Antibody Fv design against an ArnR1-like winged helix-turn-helix domain

The binder covered a surface of the ArnR1-like winged helix-turn-helix domain-containing protein that ran across several helices, short strands and their connecting loops. Acidic and basic side chains lay there among hydrophobic ones. All structures and binding outcomes here were computed predictions, not measurements.

Target sequence: MVLNSSQKLIVYALSEFYNSLNQPLTEKPVHVRTSKITFIELLETAMIISAHKRALYKNIEFLEQQKYITYRNHMIAFTAKGLKELAKINKEIECYHALKQYFQTIEKPKRKLQTVMRE

Starting Fv: VH: QVQLVQSGGGLVQPGGSLRVSCAASGFDLSEYFIDWVRQAPGKGFEWVGRSNSESLRFTTEYAASVRGRFTISRHTSEDLLYLELNTVKTEDTAVYFCARKDTPVVWFGWIEPPKNIWGQGTMVTVSS VL: DIQMTQSPSSVSASVGDRVIITCRASQGIDDDLAWYQQKPGRAPRLLIYDADTLQSGVPSRFSGRGSGTEFTLTINSLQPEDFATYYCQQDYSTALTFGGGTKVEIK

Here is the predicted structure of the unmutated complex.
Amino acid sequence: MVLNSSQKLIVYALSEFYNSLNQPLTEKPVHVRTSKITFIELLETAMIISAHKRALYKNIEFLEQQKYITYRNHMIAFTAKGLKELAKINKEIECYHALKQYFQTIEKPKRKLQTVMRE
Amino acid sequence: QVQLVQSGGGLVQPGGSLRVSCAASGFDLSEYFIDWVRQAPGKGFEWVGRSNSESLRFTTEYAASVRGRFTISRHTSEDLLYLELNTVKTEDTAVYFCARKDTPVVWFGWIEPPKNIWGQGTMVTVSS
Amino acid sequence: DIQMTQSPSSVSASVGDRVIITCRASQGIDDDLAWYQQKPGRAPRLLIYDADTLQSGVPSRFSGRGSGTEFTLTINSLQPEDFATYYCQQDYSTALTFGGGTKVEIK
């Protein structure tokens, strides 16, 4: 199964939402619940997906049907399958960050008289 | 303890109707997908249908072999799930199981292992 | 529907033997494969989920491998309690489908 771009963004957004609440995926949740409705409203506010609220519900339902996410005690939770997909997404992001960092290093605007050394 | 307890079943003539019940104990039935699966005597398994969780509005899905003849319904206030077999055929003879679909949940540094929850099975015999 | 082809249909083995059961899907199903053990008159018992992950309480002599379309269940050093019928099941999409089963019998 290959997720589309909107579905990947939703998976990533859920991860970043929990991180922003100081609920890292490596620690047991302490005080935070994220309902389906609350998460969808947050996605709409962030304008991550330019679709109607209906489309967000449809994509979230698809992610649950395909077992990327589930619900326990009314909280959205990752499954093992969801975390595998998140790891793939994070690897892709690391590639983009590495590319960005590479070109930032090259674009140093110096008119120095010395040649850039390659080690 | 967490379990699914089945009741109903028995003998029915071709063209008749029968209901099998599945009762949840020790967990909230509304949070889980529940599948019906059957096993004909001496044969393998065939999926019959699914009742989705509350997050998917309790929608139902059916195998082509039973669509239009079987109905899955929930009575969530009583933690009960029914499979109604209508217009039964001899090939519907099987042991019918309800099973909780359990997906492992990973909570932020700890893993909630899945539970393997199947009902004990209910025999349905379609015979003249 | 996704067809699951399981082989062999039966195997005669002795205690201590290594048993390998193969399951093939008619299309890619990622890691969405479970292995079940069933004894006569009983409901199936989950052994392996997500192709390679051992269920809690299942002995480590059981292992699963594979992804995509080809999967194996291995029983290392068969024990007397392992004589049963084994089924693979895809959990990729509904309709959920099962392999035809492999009966492991005492030699």
């Amino acid at each position: 199964m290959v997720l589309n771009s909107s579905q990947k963004l939703i998976v990533y957004a859920l991860s970043e939402f929990y991180n922003s609440l100081n609920q890292p995926l490596t620690e047991k949740p302490v005080h935070v619940r994220t309902s389906k409705i609350t998460f969808i409203e947050l996605l709409e506010t962030a304008m991550i997906i330019s679709a109607h609220k209906r489309a967000l519900y449809k994509n979230i339902e698809f992610l649950e049907q395909q077992k990327y996410i589930t619900y326990r005690n009314h909280m959205i939770a990752f499954t093992a399958k969801g975390l595998k997909e998140l790891a793939k997404i994070n690897k892709e992001i690391e590639c983009y960050h590495a590319l960005k960092q590479y070109f930032q290093t090259i674009e140093k605007p110096k008119r120095k008289l010395q040649t850039v050394m390659r080690e | 303890q967490v379990q699914l307890v089945q009741s109903g079943g028995g003998l029915v003539q071709p063209g008749g109707s029968l209901r099998v019940s599945c009762a949840a104990s020790g967990f909230d039935l509304s949070e889980y997908f529940i599948d019906w699966v059957r096993q004909a005597p001496g044969k393998g398994f065939e999926w019959v249908g699914r009742s989705n969780s509350e997050s998917l509005r309790f929608t139902t899905e059916y195998a082509a072999s039973v669509r239009g003849r079987f109905t899955i319904s929930r009575h969530t206030s009583e933690d009960l799930l029914y499979l109604e077999l209508n217009t039964v055929k001899t090939e519907d003879t099987a042991v019918y199981f309800c099973a909780r679909k359990d997906t492992p949940v990973v909570w932020f540094g700890w893993i909630e292992p899945p539970k393997n929850i199947w009902g004990q099975g209910t025999m349905v015999t379609v015979s003249s | 529907d996704i067809q699951m082809t399981q082989s062999p249909s039966s195997v005669s083995a002795s205690v201590g033997d290594r048993v390998i059961i193969t399951c093939r899907a008619s299309q890619g199903i990622d890691d969405d494969l479970a292995w079940y053990q069933q004894k006569p008159g009983r409901a199936p018992r989950l052994l392996i989920y997500d192709a390679d992950t051992l269920q809690s309480g299942v002995p480590s002599r059981f292992s699963g491998r594979g992804s995509g379309t080809e999967f194996t269940l291995t029983i290392n050093s068969l024990q007397p309690e392992d004589f049963a019928t084994y089924y693979c099941q895809q959990d990729y999409s509904t309709a959920l489908t099962f392999g035809g089963g492999t009966k492991v019998e005492i030699k």

Binder residues carry HC (heavy chain) or LC (light chain), and unprefixed residues belong to the target. Numbering is sequential along each chain. Each candidate was built from and compared with the reference, the best design so far, which was initially the starting Fv.

1. HC T103D, P104G and F108P altered CDR-H3. The threonine had contacted T79 and hydrogen-bonded through its backbone to R72, the proline had grazed F78, T79 and A80, and the phenylalanine had rested on Y18. The binder ended up with worse predicted binding. No reliable complex emerged, and no single mutation could be blamed.

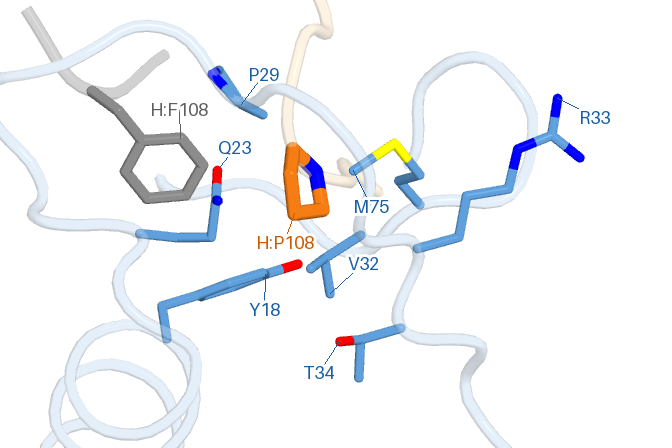
HC F108P near Y18 and R33, with the old side chain gray, the new one orange and target residues blue. These views use one predicted model apiece and draw its polar contacts as dashes; the text counts only contacts that most of the models share.

2. HC P104G and F108P were next combined with HC W110E, whose tryptophan had no lasting target contact. This variant was predicted to bind more strongly and became the reference. HC G104 and P108 made no persistent contact, but HC E110 formed a salt bridge with R72. The binder shifted: HC E31 also paired with R72 and HC F33 reached Q65 and K67, while HC D102 and V105 left R72 and HC V106 lost its backbone bond to F78. The new charge pairs plausibly helped, though no mutation was isolated.

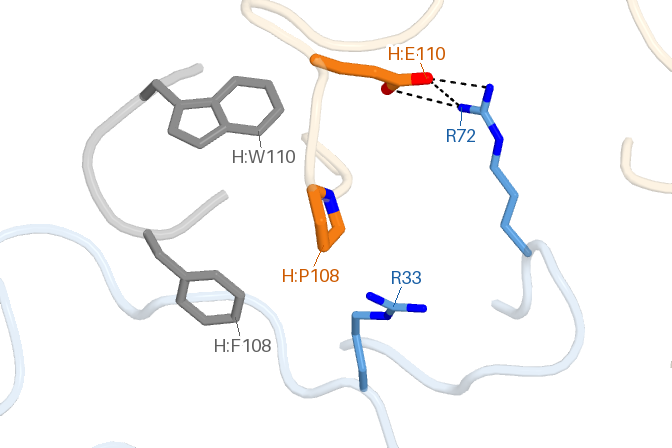
HC F108P and W110E with R33 and R72.

3. HC Y32G removed a ring that brushed R72, and HC R50T removed a positive charge near K67. Of the two designs, the reference was by far the better predicted binder. The candidate could not be placed confidently. Any relief of repulsion may have been outweighed by lost support for the loops.

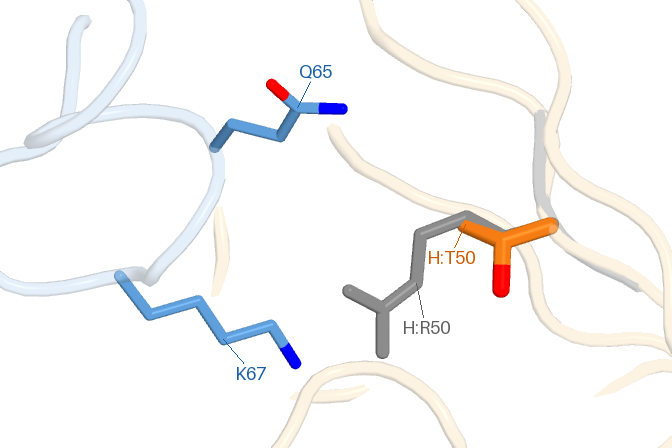
HC R50T with Q65 and K67.

4. HC S53H, HC V105M and LC S93Y enlarged three residues. The serines had lightly touched E64 and Q66 respectively, and the valine had lain against T70 and T79. In silico, the set lowered affinity sharply. The binding mode became uncertain, perhaps through crowding.

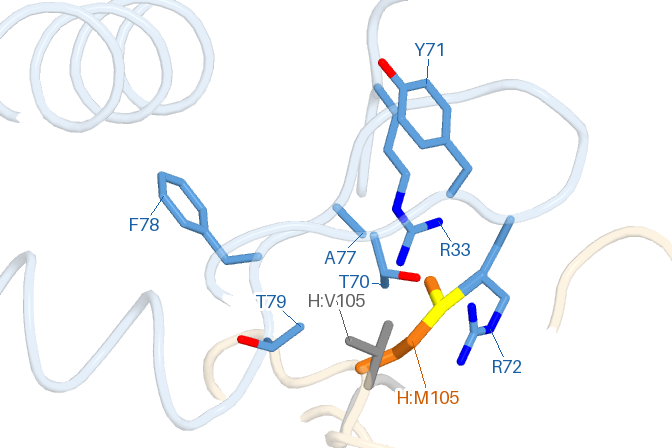
HC V105M with T70, R72 and T79.

5. HC R50I, R57L and P108R replaced an arginine near K67, an arginine salt-bridged to E61 and a proline without a stable partner. The result was a much weaker predicted hit than the reference. With no dependable complex to inspect, the cause remained unresolved.

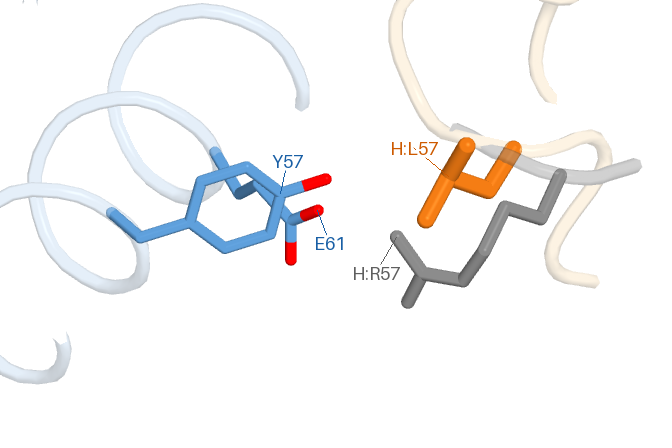
HC R57L with Y57 and E61.

6. HC K101Q neutralized a CDR-H3 lysine at the edge of contact with K67. Per the model, binding moved upward, and the mutation was kept. The glutamine touched K67 just as lightly, so the gain probably came from removing a positive charge beside a target lysine.

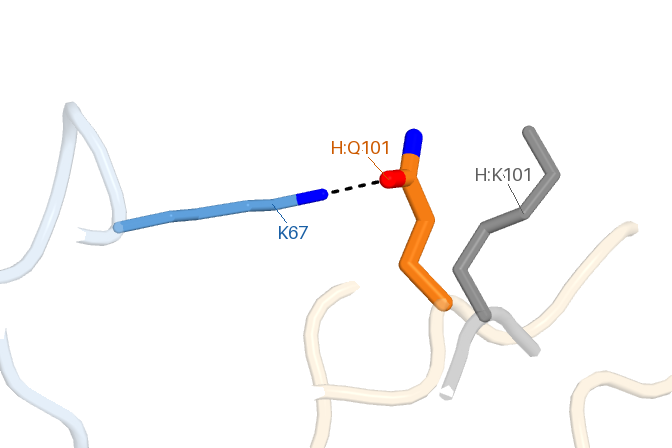
HC K101Q with K67.

7. HC T103D alone replaced the threonine lying against T79. The binder ended up far worse in predicted binding. No trustworthy placement was found. In this background, the cost of partly burying a carboxylate may have gone unrepaid.

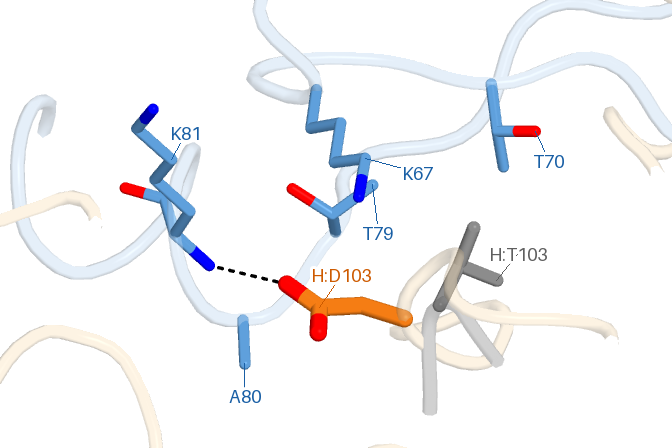
HC T103D with K67, T70 and T79.

8. HC L56S, HC T103L and LC D50E came together. The leucine had lain across E61, E64 and Q65, the threonine against T79, and the aspartate just within reach of A80 and K84. The variant was expected to bind much more weakly than the reference. Its orientation was unresolved. Losing the leucine's broad contact was one possible cause.

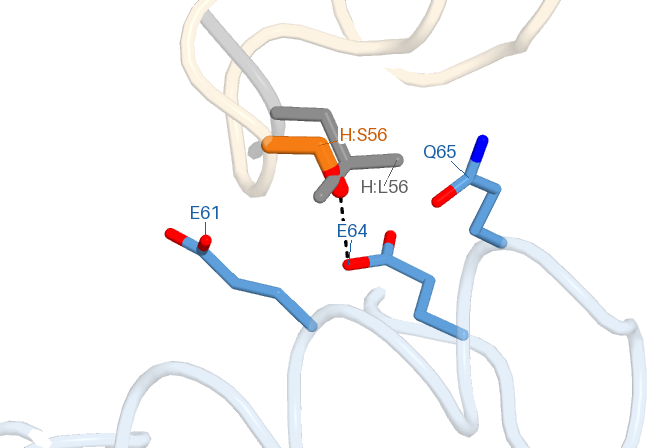
HC L56S with E61, E64 and Q65.

9. HC V105L, LC I29V and LC Y92W were conservative mutations. The valine had contacted H31, T70 and A77, the isoleucine nothing consistently, and the tyrosine M1, including a hydrogen bond to its backbone. The prediction favored the reference by a wide margin and gave no firm complex. The leucine may have been too large, or the tyrosine hydroxyl may have been missed.

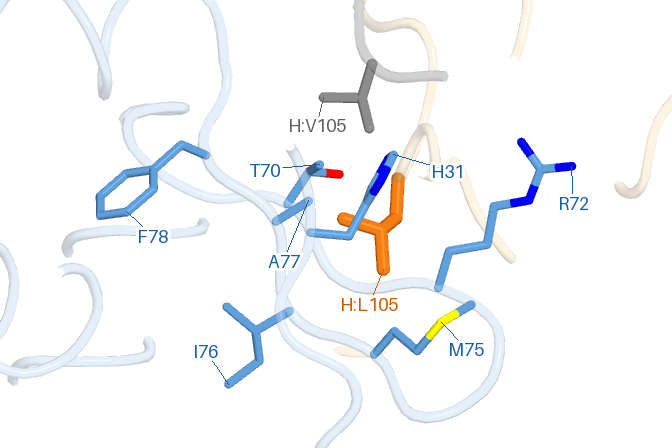
HC V105L with H31, T70 and A77.

10. HC P108F restored the starting residue where proline now contacted H31 and M75. In silico, affinity was about unchanged, and the reference stayed. The ring returned to Y18, apparently trading one contact for another of similar value.

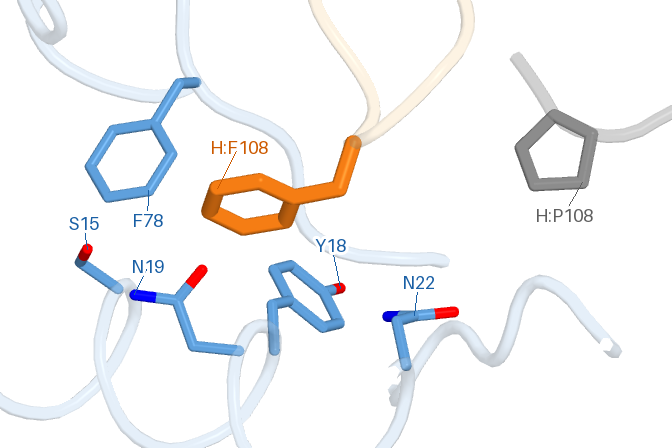
HC P108F with Y18, N19 and N22.

11. HC S53T, R57G and T103D changed the serine grazing E64, the arginine paired with E61 and the threonine against T79. This was a stronger predicted hit and became the reference. HC T53 hydrogen-bonded to E64, HC G57 gave up the salt bridge, and HC D103 contacted T79 and formed a salt bridge with K67. HC P108 gained a backbone hydrogen bond to H31, and LC D50 paired with K84. Since the aspartate had fared badly alone, the CDR-H2 mutations may have allowed a fit that suited it.

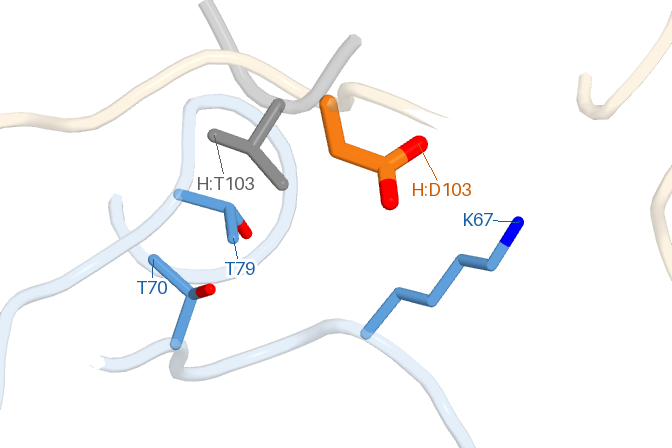
HC T103D with K67, T70 and T79.

12. HC D103L replaced the aspartate that touched T79 and paired with K67. Modelled binding moved steeply downward. Leucine still touched both residues and gained a backbone bond to A80, but could not form the salt bridge. The binder shifted, and although HC V105 reached T79, it left R72. Hydrogen bonds from HC V106 to F78 and HC E31 to H74 also broke. A larger, nonpolar side chain seemed to push the loop out of register.

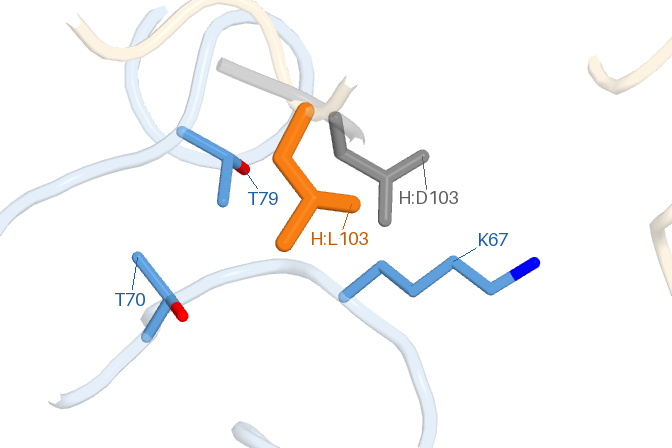
HC D103L with K67, T70 and T79.

13. HC T53I, HC E54K and LC D31Q altered a hydrogen-bond partner of E64, a marginal neighbor of H74 and a salt-bridge partner of K84, respectively. Predicted binding ended up far worse, with no credible complex. Two polar interactions were no longer possible, and the charge reversal may have added to the cost.

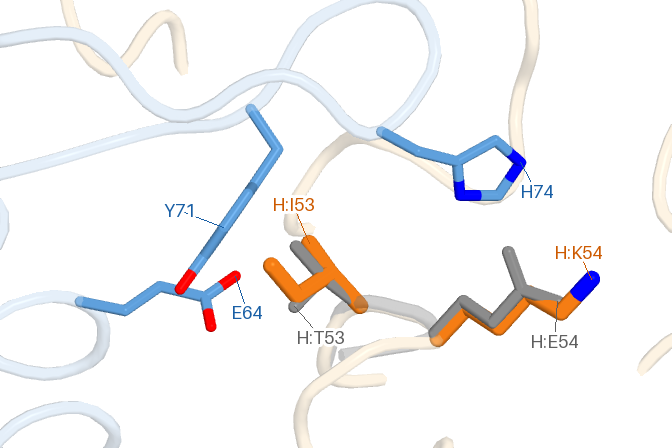
HC T53I and E54K with E64, Y71 and H74.

14. HC D28N and LC Q55H changed residues with no sustained target contact. The variant was predicted to bind more strongly and became the reference. Neither new residue engaged the target, and HC E31 lost a hydrogen bond to the H74 backbone. The contacts did not explain the gain.

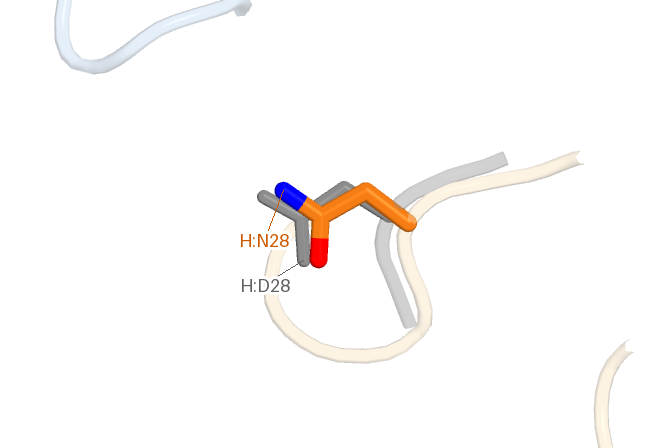
HC D28N, with no target residue close enough to draw.

15. HC S55W and L56A changed adjacent CDR-H2 residues. The serine had bonded to E64 and, through its backbone, to K36, while touching Y71. The leucine had covered E61, E64 and Q65. Of the two designs, the reference was much the better predicted binder. The candidate found no convincing fit, possibly because tryptophan overfilled a polar site while alanine left a gap.

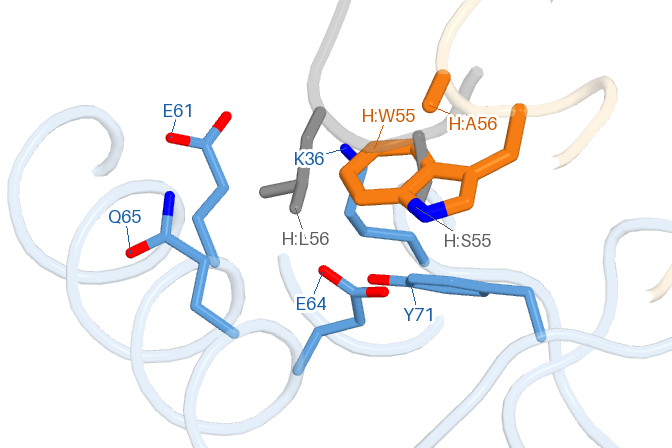
HC S55W and L56A with K36, E64 and Y71.

16. HC S55D, HC W107V and LC D50Y replaced that same serine, a tryptophan and an aspartate that skimmed K84. The tryptophan had contacted S15, Y18, N19, F78 and L83, with a backbone bond to F78. In silico, affinity fell greatly, and the complex was poorly defined. Repulsion from E64 and loss of the large ring were both plausible causes.

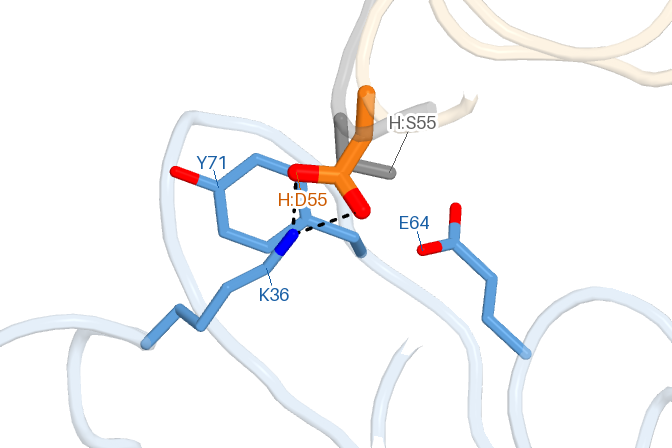
HC S55D with K36, E64 and Y71.

Candidate 14 was the best overall, with a confidently modelled interface and far better predicted binding than the start. It carried HC D28N, S53T, R57G, K101Q, T103D, P104G, F108P and W110E, plus LC Q55H.

Final Fv: VH: QVQLVQSGGGLVQPGGSLRVSCAASGFNLSEYFIDWVRQAPGKGFEWVGRSNTESLGFTTEYAASVRGRFTISRHTSEDLLYLELNTVKTEDTAVYFCARQDDGVVWPGEIEPPKNIWGQGTMVTVSS VL: DIQMTQSPSSVSASVGDRVIITCRASQGIDDDLAWYQQKPGRAPRLLIYDADTLHSGVPSRFSGRGSGTEFTLTINSLQPEDFATYYCQQDYSTALTFGGGTKVEIK

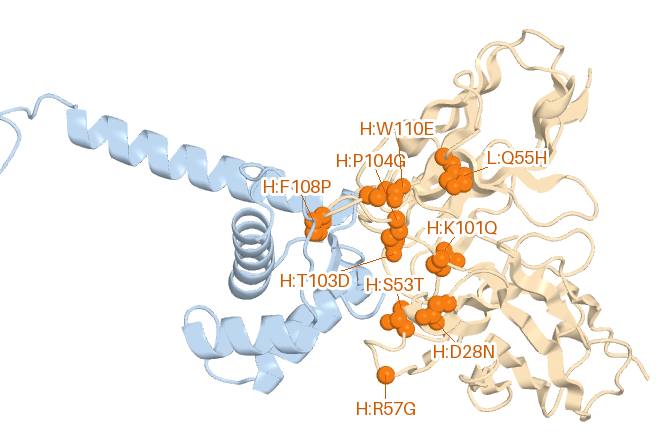
The final complex, with the target pale blue, the binder pale orange and mutated side chains as orange spheres.

The predictions favored acidic partners for the target's basic residues: HC D102 and E112 at R72, and LC D91, D32 and D31 at K67, K81 and K84, respectively. Near K67 they preferred neutral glutamine to lysine at HC 101. Aspartate at HC 103 was favored only alongside the CDR-H2 mutations, and its salt bridge did not persist in the final model.

CDR-H3 supplied a hydrophobic core, with HC V106 and W107 both bonding to the F78 backbone and the tryptophan covering Y18 and L83. In CDR-H2, the favored arrangement was small hydroxyl residues at HC 53 and 55 facing E64, with leucine at HC 56. The E61 salt bridge appeared dispensable, and HC 108 tolerated proline or phenylalanine.

The predictions argued against leucine at HC 103. They also disfavored sets that enlarged HC V105, shrank HC L56 or W107, replaced HC R50, or put bulk or negative charge beside E64, although none of those mutations was tested alone.